A tryptophan, the second of an adjacent pair, sits amid a run of aromatic residues at the site this nanobody faces on a DNA-binding protein from Listeriaceae. All structures and binding changes here are computed, not measured, and reflect how a structure prediction model rates each variant's interface.

Target: MNEFQVIKTKGEYEPWWFFEDWQSDIEASFTYTEKTEAMTKYLEMARELVGTYPHHAAKKTVLLATWSEDETQYCEECDDDIQTFHGLILFQNGKVYEPTTEEKVLYFSFLEREIEEST

Starting nanobody: QVQLVETGGGLVQPGGSLRLSCTASGFTISSYLMRWVRQAPGKGLEWLSGIGALFGFTTYADSVKGRFTISRDNAKNTLYLQMNSLQPDDTAVYFCAANRGGGSATSVPSRGDDYWGQGTQVTVSS

Predicted structure:
């Protein structure tokens, strides 16, 4: 069975730092059987996030975090305010999807550029 | 009772290699953000590397990128730091630490949620 998931998160960690209880941070989840549909949805949502928030970073291509310095949350355990992250993940059969080199060049290059002009 | 024990330190010549181990008891290392940190003589703590709990993402400080490799063996509940191309300014006490609280994954020191080992001495000298 071929199952793709696009998962949007909101919480105190970028997706690459998640712990096993990360599912509590899921805001939305979309499931597809076709890679093309899943990639189209992922890219649509990724462009929306990058356009909405001034900062982003991606790891393993499809682990995306976006944020604004003004959006923080209080952490009682930390006794401090911590950064809120809006994340996006593409899974294939429960694992992080690994794009081909061609897919990275054709579709994902916009995630590798940081927006350096902070205001 | 939580414990982290570092081993594998010692004296090595410039350009040499060492592999540090950090064995955990009282918790499962794959459930924590695991980190390597060092303290050179008369200096503060310097974060070196970390490995994420869920996806195993690894990251490195610029000072060690390309020379050091973090890894873990979940079956042995052990974290590793492979150190290559060692130079005299790598001389330090090396610690492993575990974090499951909020806050920055790449900063040191973390809040009081971290567990720390006692450290192992690495000396790089001719």
């Amino acid at each position: 069975m071929n199952e793709f998931q696009v998962i949007k998160t909101k919480g105190e960690y970028e997706p690459w730092w998640f712990f096993e209880d990360w599912q509590s941070d899921i805001e939305a989840s979309f499931t597809y059987t076709e890679k093309t549909e899943a990639m189209t949805k992922y890219l649509e949502m990724a462009r929306e996030l990058v356009g909405t928030y001034p900062h982003h970073a991606a790891k393993k291509t499809v682990l995306l975090a976006t944020w604004s310095e003004d959006e923080t949350q209080y952490c009682e355990e930390c006794d401090d305010d911590i950064q809120t992250f809006h994340g996006l993940i593409l899974f294939q059969n429960g694992k992080v999807y690994e794009p081909t080199t061609e897919e990275k060049v054709l579709y994902f290059s916009f995630l590798e550029r940081e927006i350096e002009e902070s205001t | 009772q939580v414990q982290l024990v570092e081993t594998g330190g010692g004296l090595v010549q410039p350009g040499g290699s060492l592999r540090l181990s950090c064995t955990a008891s009282g918790f499962t290392i794959s459930s924590y953000l695991m980190r390597w940190v060092r303290q050179a003589p008369g200096k503060g703590l310097e974060w070196l590397s970390g490995i994420g709990a869920l996806f195993g993402f690894t990251t490195y400080a610029d000072s060690v990128k390309g020379r050091f490799t973090i890894s873990r063996d979940n079956a042995k509940n052990t974290l590793y730091l492979q150190m290559n191309s060692l130079q005299p300014d790598d001389t330090a006490v090396y610690f492993c630490a575990a974090n499951r609280g909020g806050g920055s994954a790449t900063s040191v020191p973390s809040r009081g949620d971290d567990y720390w080992g006692q450290g192992t001495q690495v000396t790089v000298s001719s």

Numbering is sequential along each chain, not an antibody scheme. That tryptophan is target W17, and binder L33, F57, T59 and A105 start out gathered around it. In CDR2, binder L54 makes a backbone hydrogen bond with target F18, and binder F55 lies on a hydrophobic patch. CDR3 reaches target Y13, F19 and D21.

## Mutant 1: T59V

T59V, in CDR2, is predicted to be harmless but brings no gain. Threonine and valine have nearly the same shape, and both rest against target W17, so the hydroxyl seems to matter little at this stage. T59 stays.

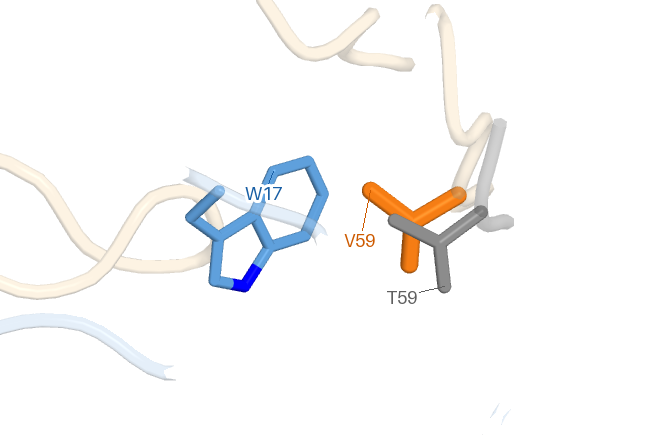
T59V beside target W17, with the old side chain gray, the new one orange and the target blue. Dashes in these pictures mark polar contacts in a single prediction; the discussion ignores those that don't recur across predictions.

## Mutant 2: F55I

With F55I in CDR2, the modelled interface deteriorates sharply. The phenylalanine lies against target P15, F18, L63, F91 and V96, whereas the mutant cannot be placed reliably. Isoleucine is also hydrophobic, so the patch probably needs the reach and flat face of a ring.

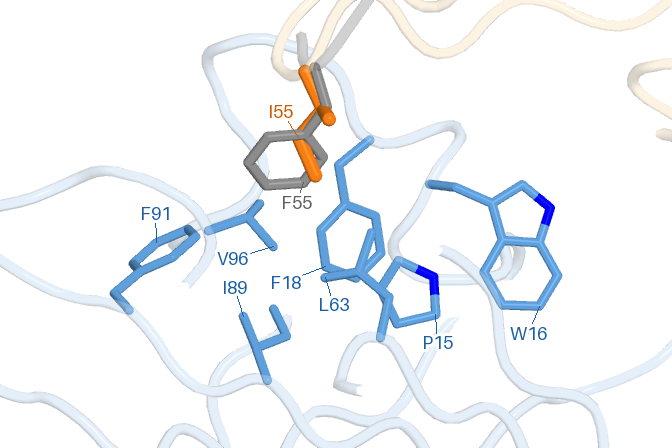
F55I among target P15, F18, L63, F91 and V96.

## Mutant 3: F55Y

F55Y makes a far poorer predicted binder, again without a dependable pose. The ring survives this time, which points to the added hydroxyl. Burying it among nonpolar side chains would cost its hydrogen bonds to water with little in return.

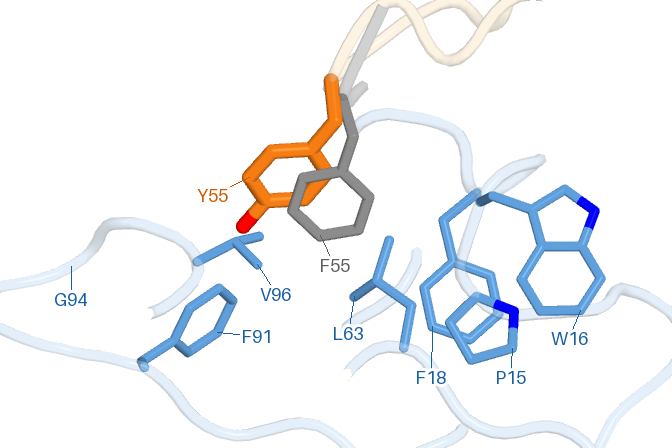
F55Y laid onto the earlier design's pose, near target P15, F18, L63, F91 and V96.

## Mutant 4: N99S

N99S, in CDR3, outperforms the start in silico. Both side chains only graze target F19, but elsewhere the backbone of binder G102 gains a hydrogen bond to target E12, and binder R111 forms a salt bridge with target E77. The smaller residue may let the loop settle differently. This becomes the best design so far.

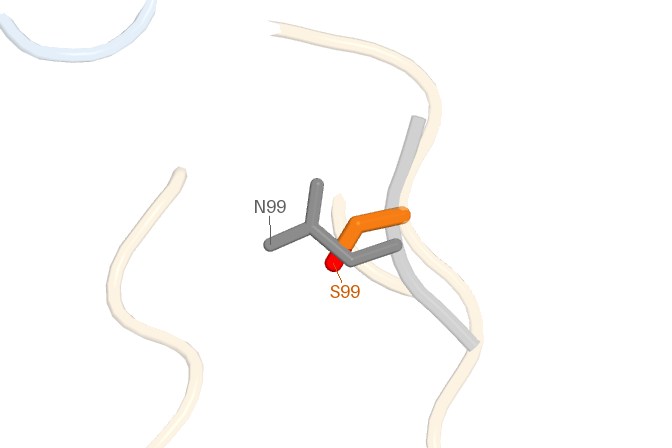
N99S, with no target residue close enough to be drawn.

## Mutant 5: F57Y and T106Y

Combining F57Y in CDR2 with T106Y in CDR3 is predicted to be harmful. Binder Y57 keeps target W16 and K59 but trades W17 for F18, K60, L63 and V96. Where T106 only brushed target W17, Y106 leans on W17 and E14 and hydrogen bonds to W16. These richer contacts don't explain the decline, and neither mutation can be blamed alone.

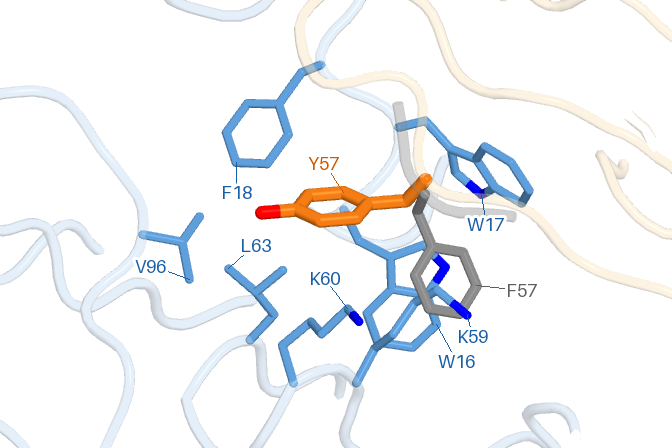
F57Y with target W16, W17, F18, K59, K60, L63 and V96.

## Mutant 6: F57Y and S110R

F57Y with S110R in CDR3 is about as likely to bind, by the model, as the best design so far. Binder Y57 again leaves target W17 and reaches K60 and L63. Binder R110 forms a salt bridge with target D80, where serine had no steady partner. Surface ion pairs often barely repay the water they displace, which may apply here. Neither mutation is kept.

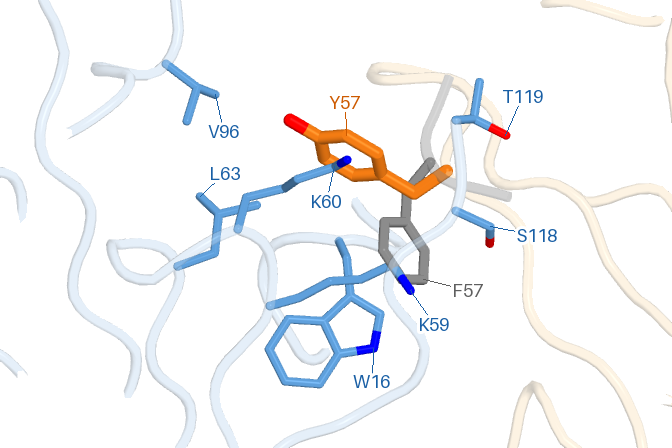
F57Y near target W16, K59, K60, L63 and V96.

## Mutant 7: L54Y and G102H

L54Y in CDR2 plus G102H in CDR3 performs on a par with the N99S design in silico. Binder Y54 preserves leucine's backbone bond and its packing with target F18, F19 and W22, and adds E20. Binder H102 hydrogen bonds to target E12 and touches C75 and I82, but lacks glycine's bond to Y13. Gains may be offset by losses elsewhere, such as binder F57 leaving target W17. The pair is set aside.

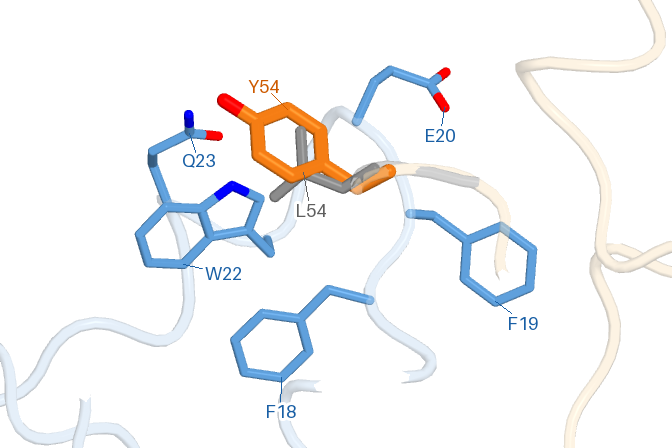
L54Y alongside target F18, F19, E20, W22 and Q23.

## Mutant 8: G102M

G102M is much less likely to bind, by the model. Glycine's backbone bonds to target E12 and Y13, while the methionine variant has no trustworthy pose. A side chain may disturb this glycine-rich turn, although size alone is a weak explanation, since histidine is accommodated alongside L54Y.

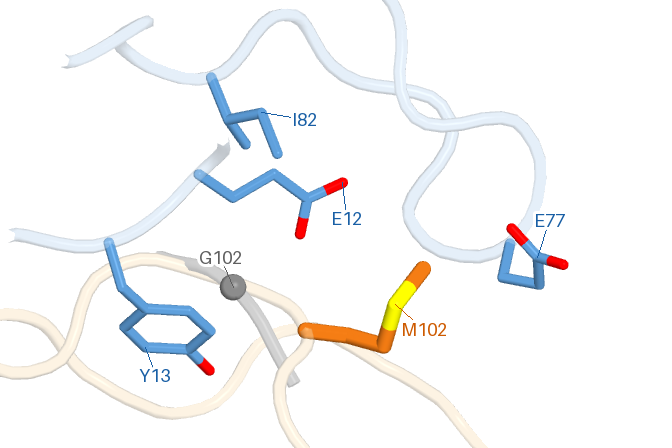
G102M near target E12, Y13, E77 and I82.

## Mutant 9: L54V

L54V underperforms in silico. Valine retains the backbone bond to target F18 and still meets F18, F19 and W22, while binder D113 stops packing against target E77. With the same partners at position 54, a plausible reading is that the shorter side chain fills the space between the rings less snugly.

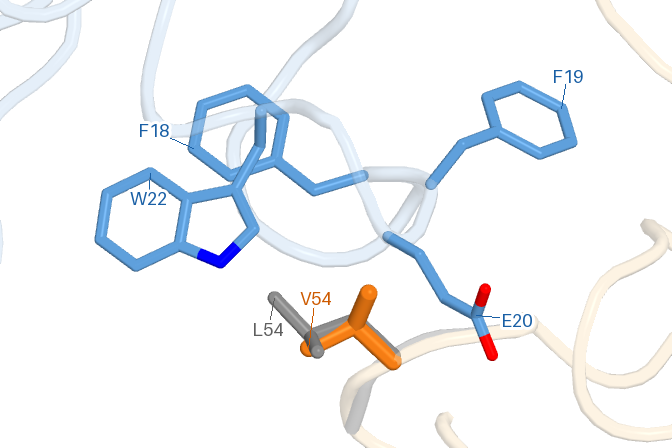
L54V against target F18, F19, E20 and W22.

## Mutant 10: F55Y and D113N

F55Y together with D113N in CDR3 is predicted to be very harmful. Binder N113 removes a negative charge beside target E77, which ought to ease repulsion. Binder Y55, however, loses target P15, F18 and F91 and touches only W16 and V96. Since F55Y alone does comparable damage, it is the likely cause, and D113N offers no rescue.

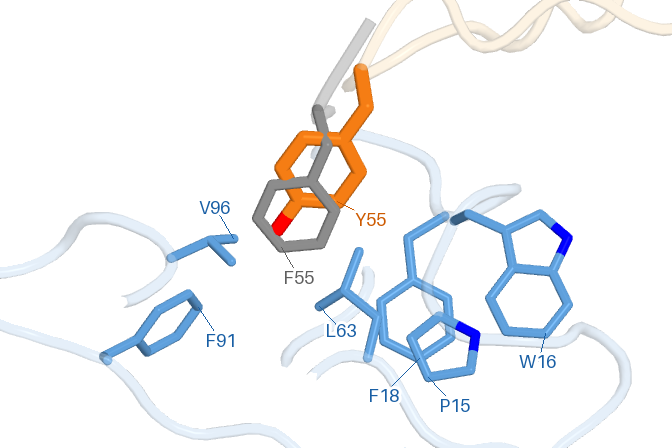
F55Y with target P15, W16, F18, L63, F91 and V96.

## Mutant 11: F57Q and D113N

Pairing F57Q with D113N gives a much poorer predicted binder, which the model cannot dock with confidence. Glutamine lacks the ring that binder F57 sets against target W16, W17 and K59. That loss is a reasonable suspect, but D113N is never tested alone and may contribute.

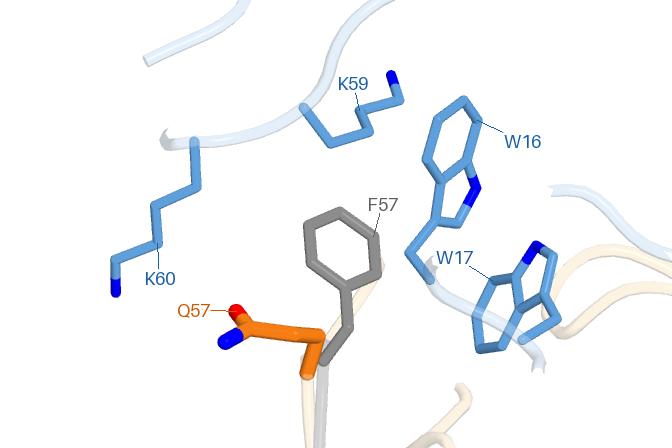
F57Q laid onto the earlier design's pose, beside target W16, W17, K59 and K60.

## Mutant 12: F57D

Under F57D, the modelled interface deteriorates badly. The aspartate forms a salt bridge with target K60 and still touches W16, but gives up packing with W17 and K59. Nearby lysines make an acid look attractive, yet their long hydrocarbon stems and the tryptophans appear better served by a ring.

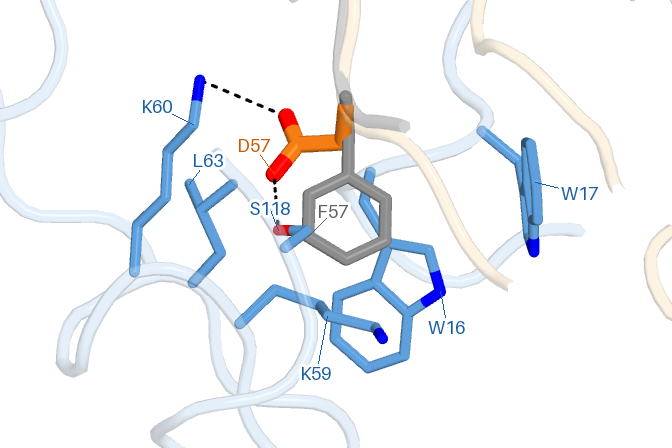
F57D near target W16, W17, K59, K60 and L63.

## Mutant 13: R100K and G101W

The CDR3 pair R100K and G101W underperforms by a wide margin in silico. Binder R100 lies on target F19 and pairs with D21, whereas lysine loses the salt bridge and hardly reaches F19. Binder W101 only skims target Y13 and F19 despite its bulk, and the loop's bonds to target E12 and E77 disappear. Either substitution could be unsettling CDR3.

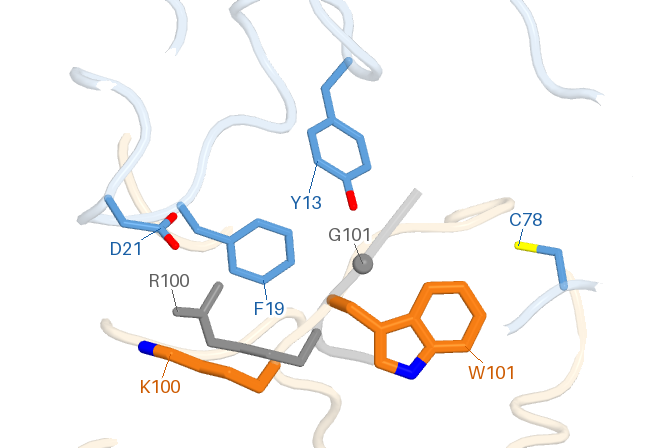
R100K and G101W with target Y13, F19, D21 and C78.

## Mutant 14: L33Q

L33Q, in CDR1, leaves the nanobody far less likely to bind, by the model. Leucine spans target W17 and F19, and no convincing pose emerges with glutamine. A polar amide is presumably a poor substitute between those aromatic side chains.

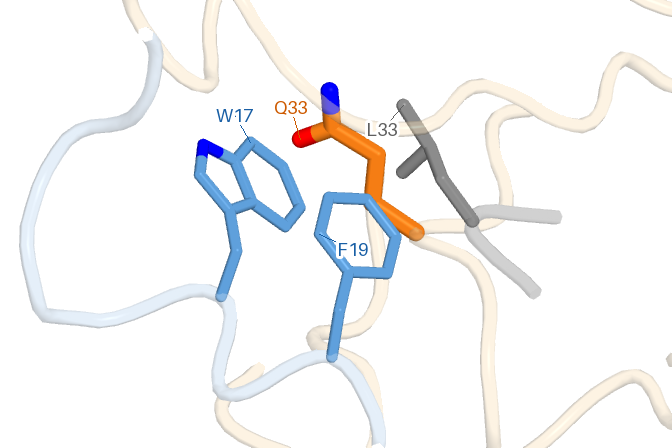
L33Q beside target W17 and F19.

## Mutant 15: F57Y and P109S

With F57Y and the CDR3 mutation P109S, the modelled interface improves. Binder Y57 shifts off the target's tryptophans to lie along K59, K60, L63 and V96. Binder T58 and T59 gain hydrogen bonds to target K59, and binder G103 replaces G102 in bonding to target Y13.

Position 109 has no lasting target contact before or after, so any effect of removing proline probably comes through loop shape. Both mutations join N99S in the best design so far.

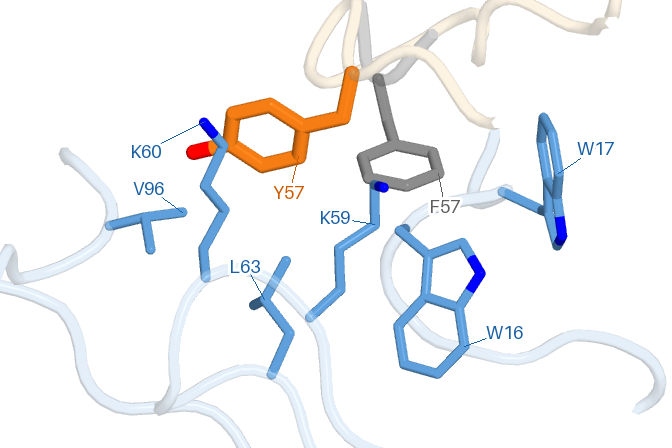
F57Y among target W16, W17, K59, K60, L63 and V96.

## Mutant 16: L54I and Y57F

L54I with the reversion Y57F is a far poorer predicted binder. Binder I54 keeps leucine's partners and adds target E20. Binder F57 returns to target W16 and W17, and the hydrogen bonds from binder T58 and T59 to target K59 vanish. That loss may matter, as may branching near the backbone at position 54, which isoleucine shares with valine.

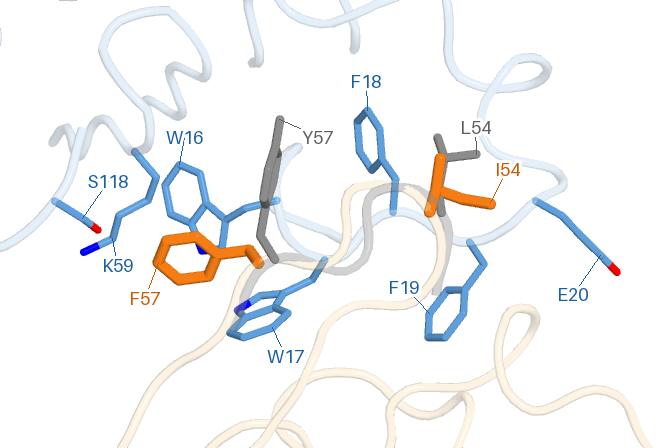
L54I and Y57F with target W16, W17, F18, F19, E20 and K59.

## Mutant 17: G52K and F55N

G52K and F55N, both in CDR2, are predicted to be severely harmful together. The nanobody adopts a different pose. Binder G52 sat lightly by target W16 and W17, but K52 meets Y13 and F19 and forms a salt bridge with D21. Binder N55 abandons the hydrophobic patch. Crowding at 52, losing the ring at 55, or both could drive the move.

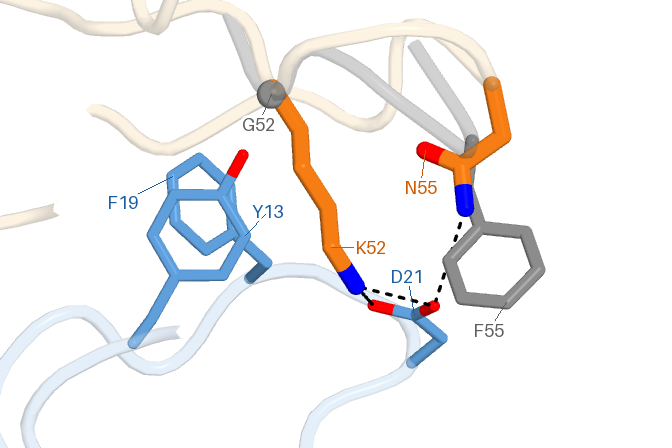
G52K and F55N, with the old binder laid onto the new pose, near target Y13, F19 and D21.

## Mutant 18: T106Y

T106Y outperforms the best design so far in silico and is kept. Threonine scarcely reaches target W17, while tyrosine both packs against it and hydrogen bonds to it, a likely source of the gain.

This design differs from mutant 5, which underperformed, only by P109S. Serine at 109 therefore helps the prediction when both tyrosines are present, perhaps by changing how the loop presents Y106.

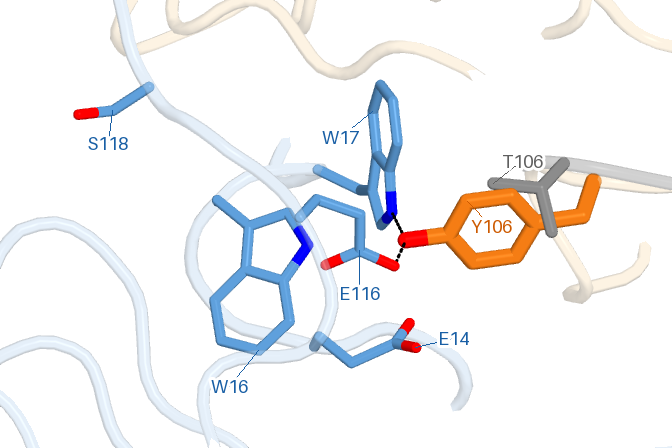
T106Y near target E14, W16 and W17.

## What this target wants

The best design overall carries F57Y, N99S, T106Y and P109S. It is a far better predicted binder than the start, with a confidently modelled interface.

Final nanobody: QVQLVETGGGLVQPGGSLRLSCTASGFTISSYLMRWVRQAPGKGLEWLSGIGALFGYTTYADSVKGRFTISRDNAKNTLYLQMNSLQPDDTAVYFCAASRGGGSAYSVSSRGDDYWGQGTQVTVSS

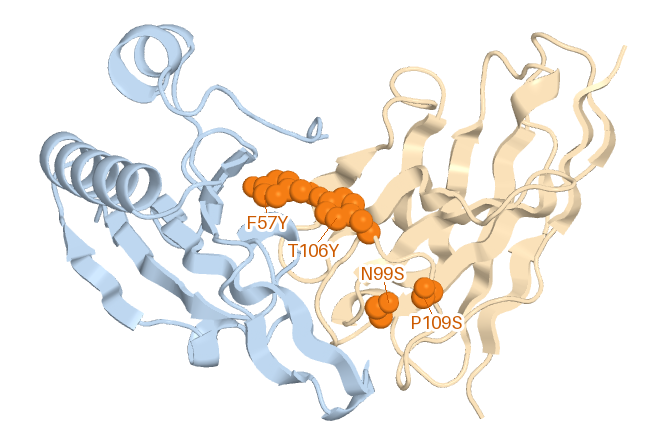
The final complex, with the target pale blue, the binder pale orange and side chains that differ from the start as orange spheres.

The predictions favor a hydrophobic core built from CDR1 and CDR2. That means leucine at binder 33 against target W17 and F19, and phenylalanine at 55 on target P15, F91 and V96. Position 54 suits leucine, its backbone bonded to target F18, though tyrosine is tolerated alongside G102H. Position 57 needs an aromatic ring, in the best design a tyrosine along target K59, K60, L63 and V96.

In CDR3, they favor keeping arginine at 100 against target F19, E20 and D21, and glycines at 101 to 103, whose backbones bond to target E12 and Y13. Serines at 99 and 109 seem to help indirectly, and tyrosine at 106 is favored on target W17 with S109 in place.

They argue against glutamine at 33, isoleucine or tyrosine at 55, valine at 54, aspartate at 57 and methionine at 102. In these models, a new salt bridge does not make up for lost aromatic packing, and extra contacts alone do not guarantee a better predicted binder.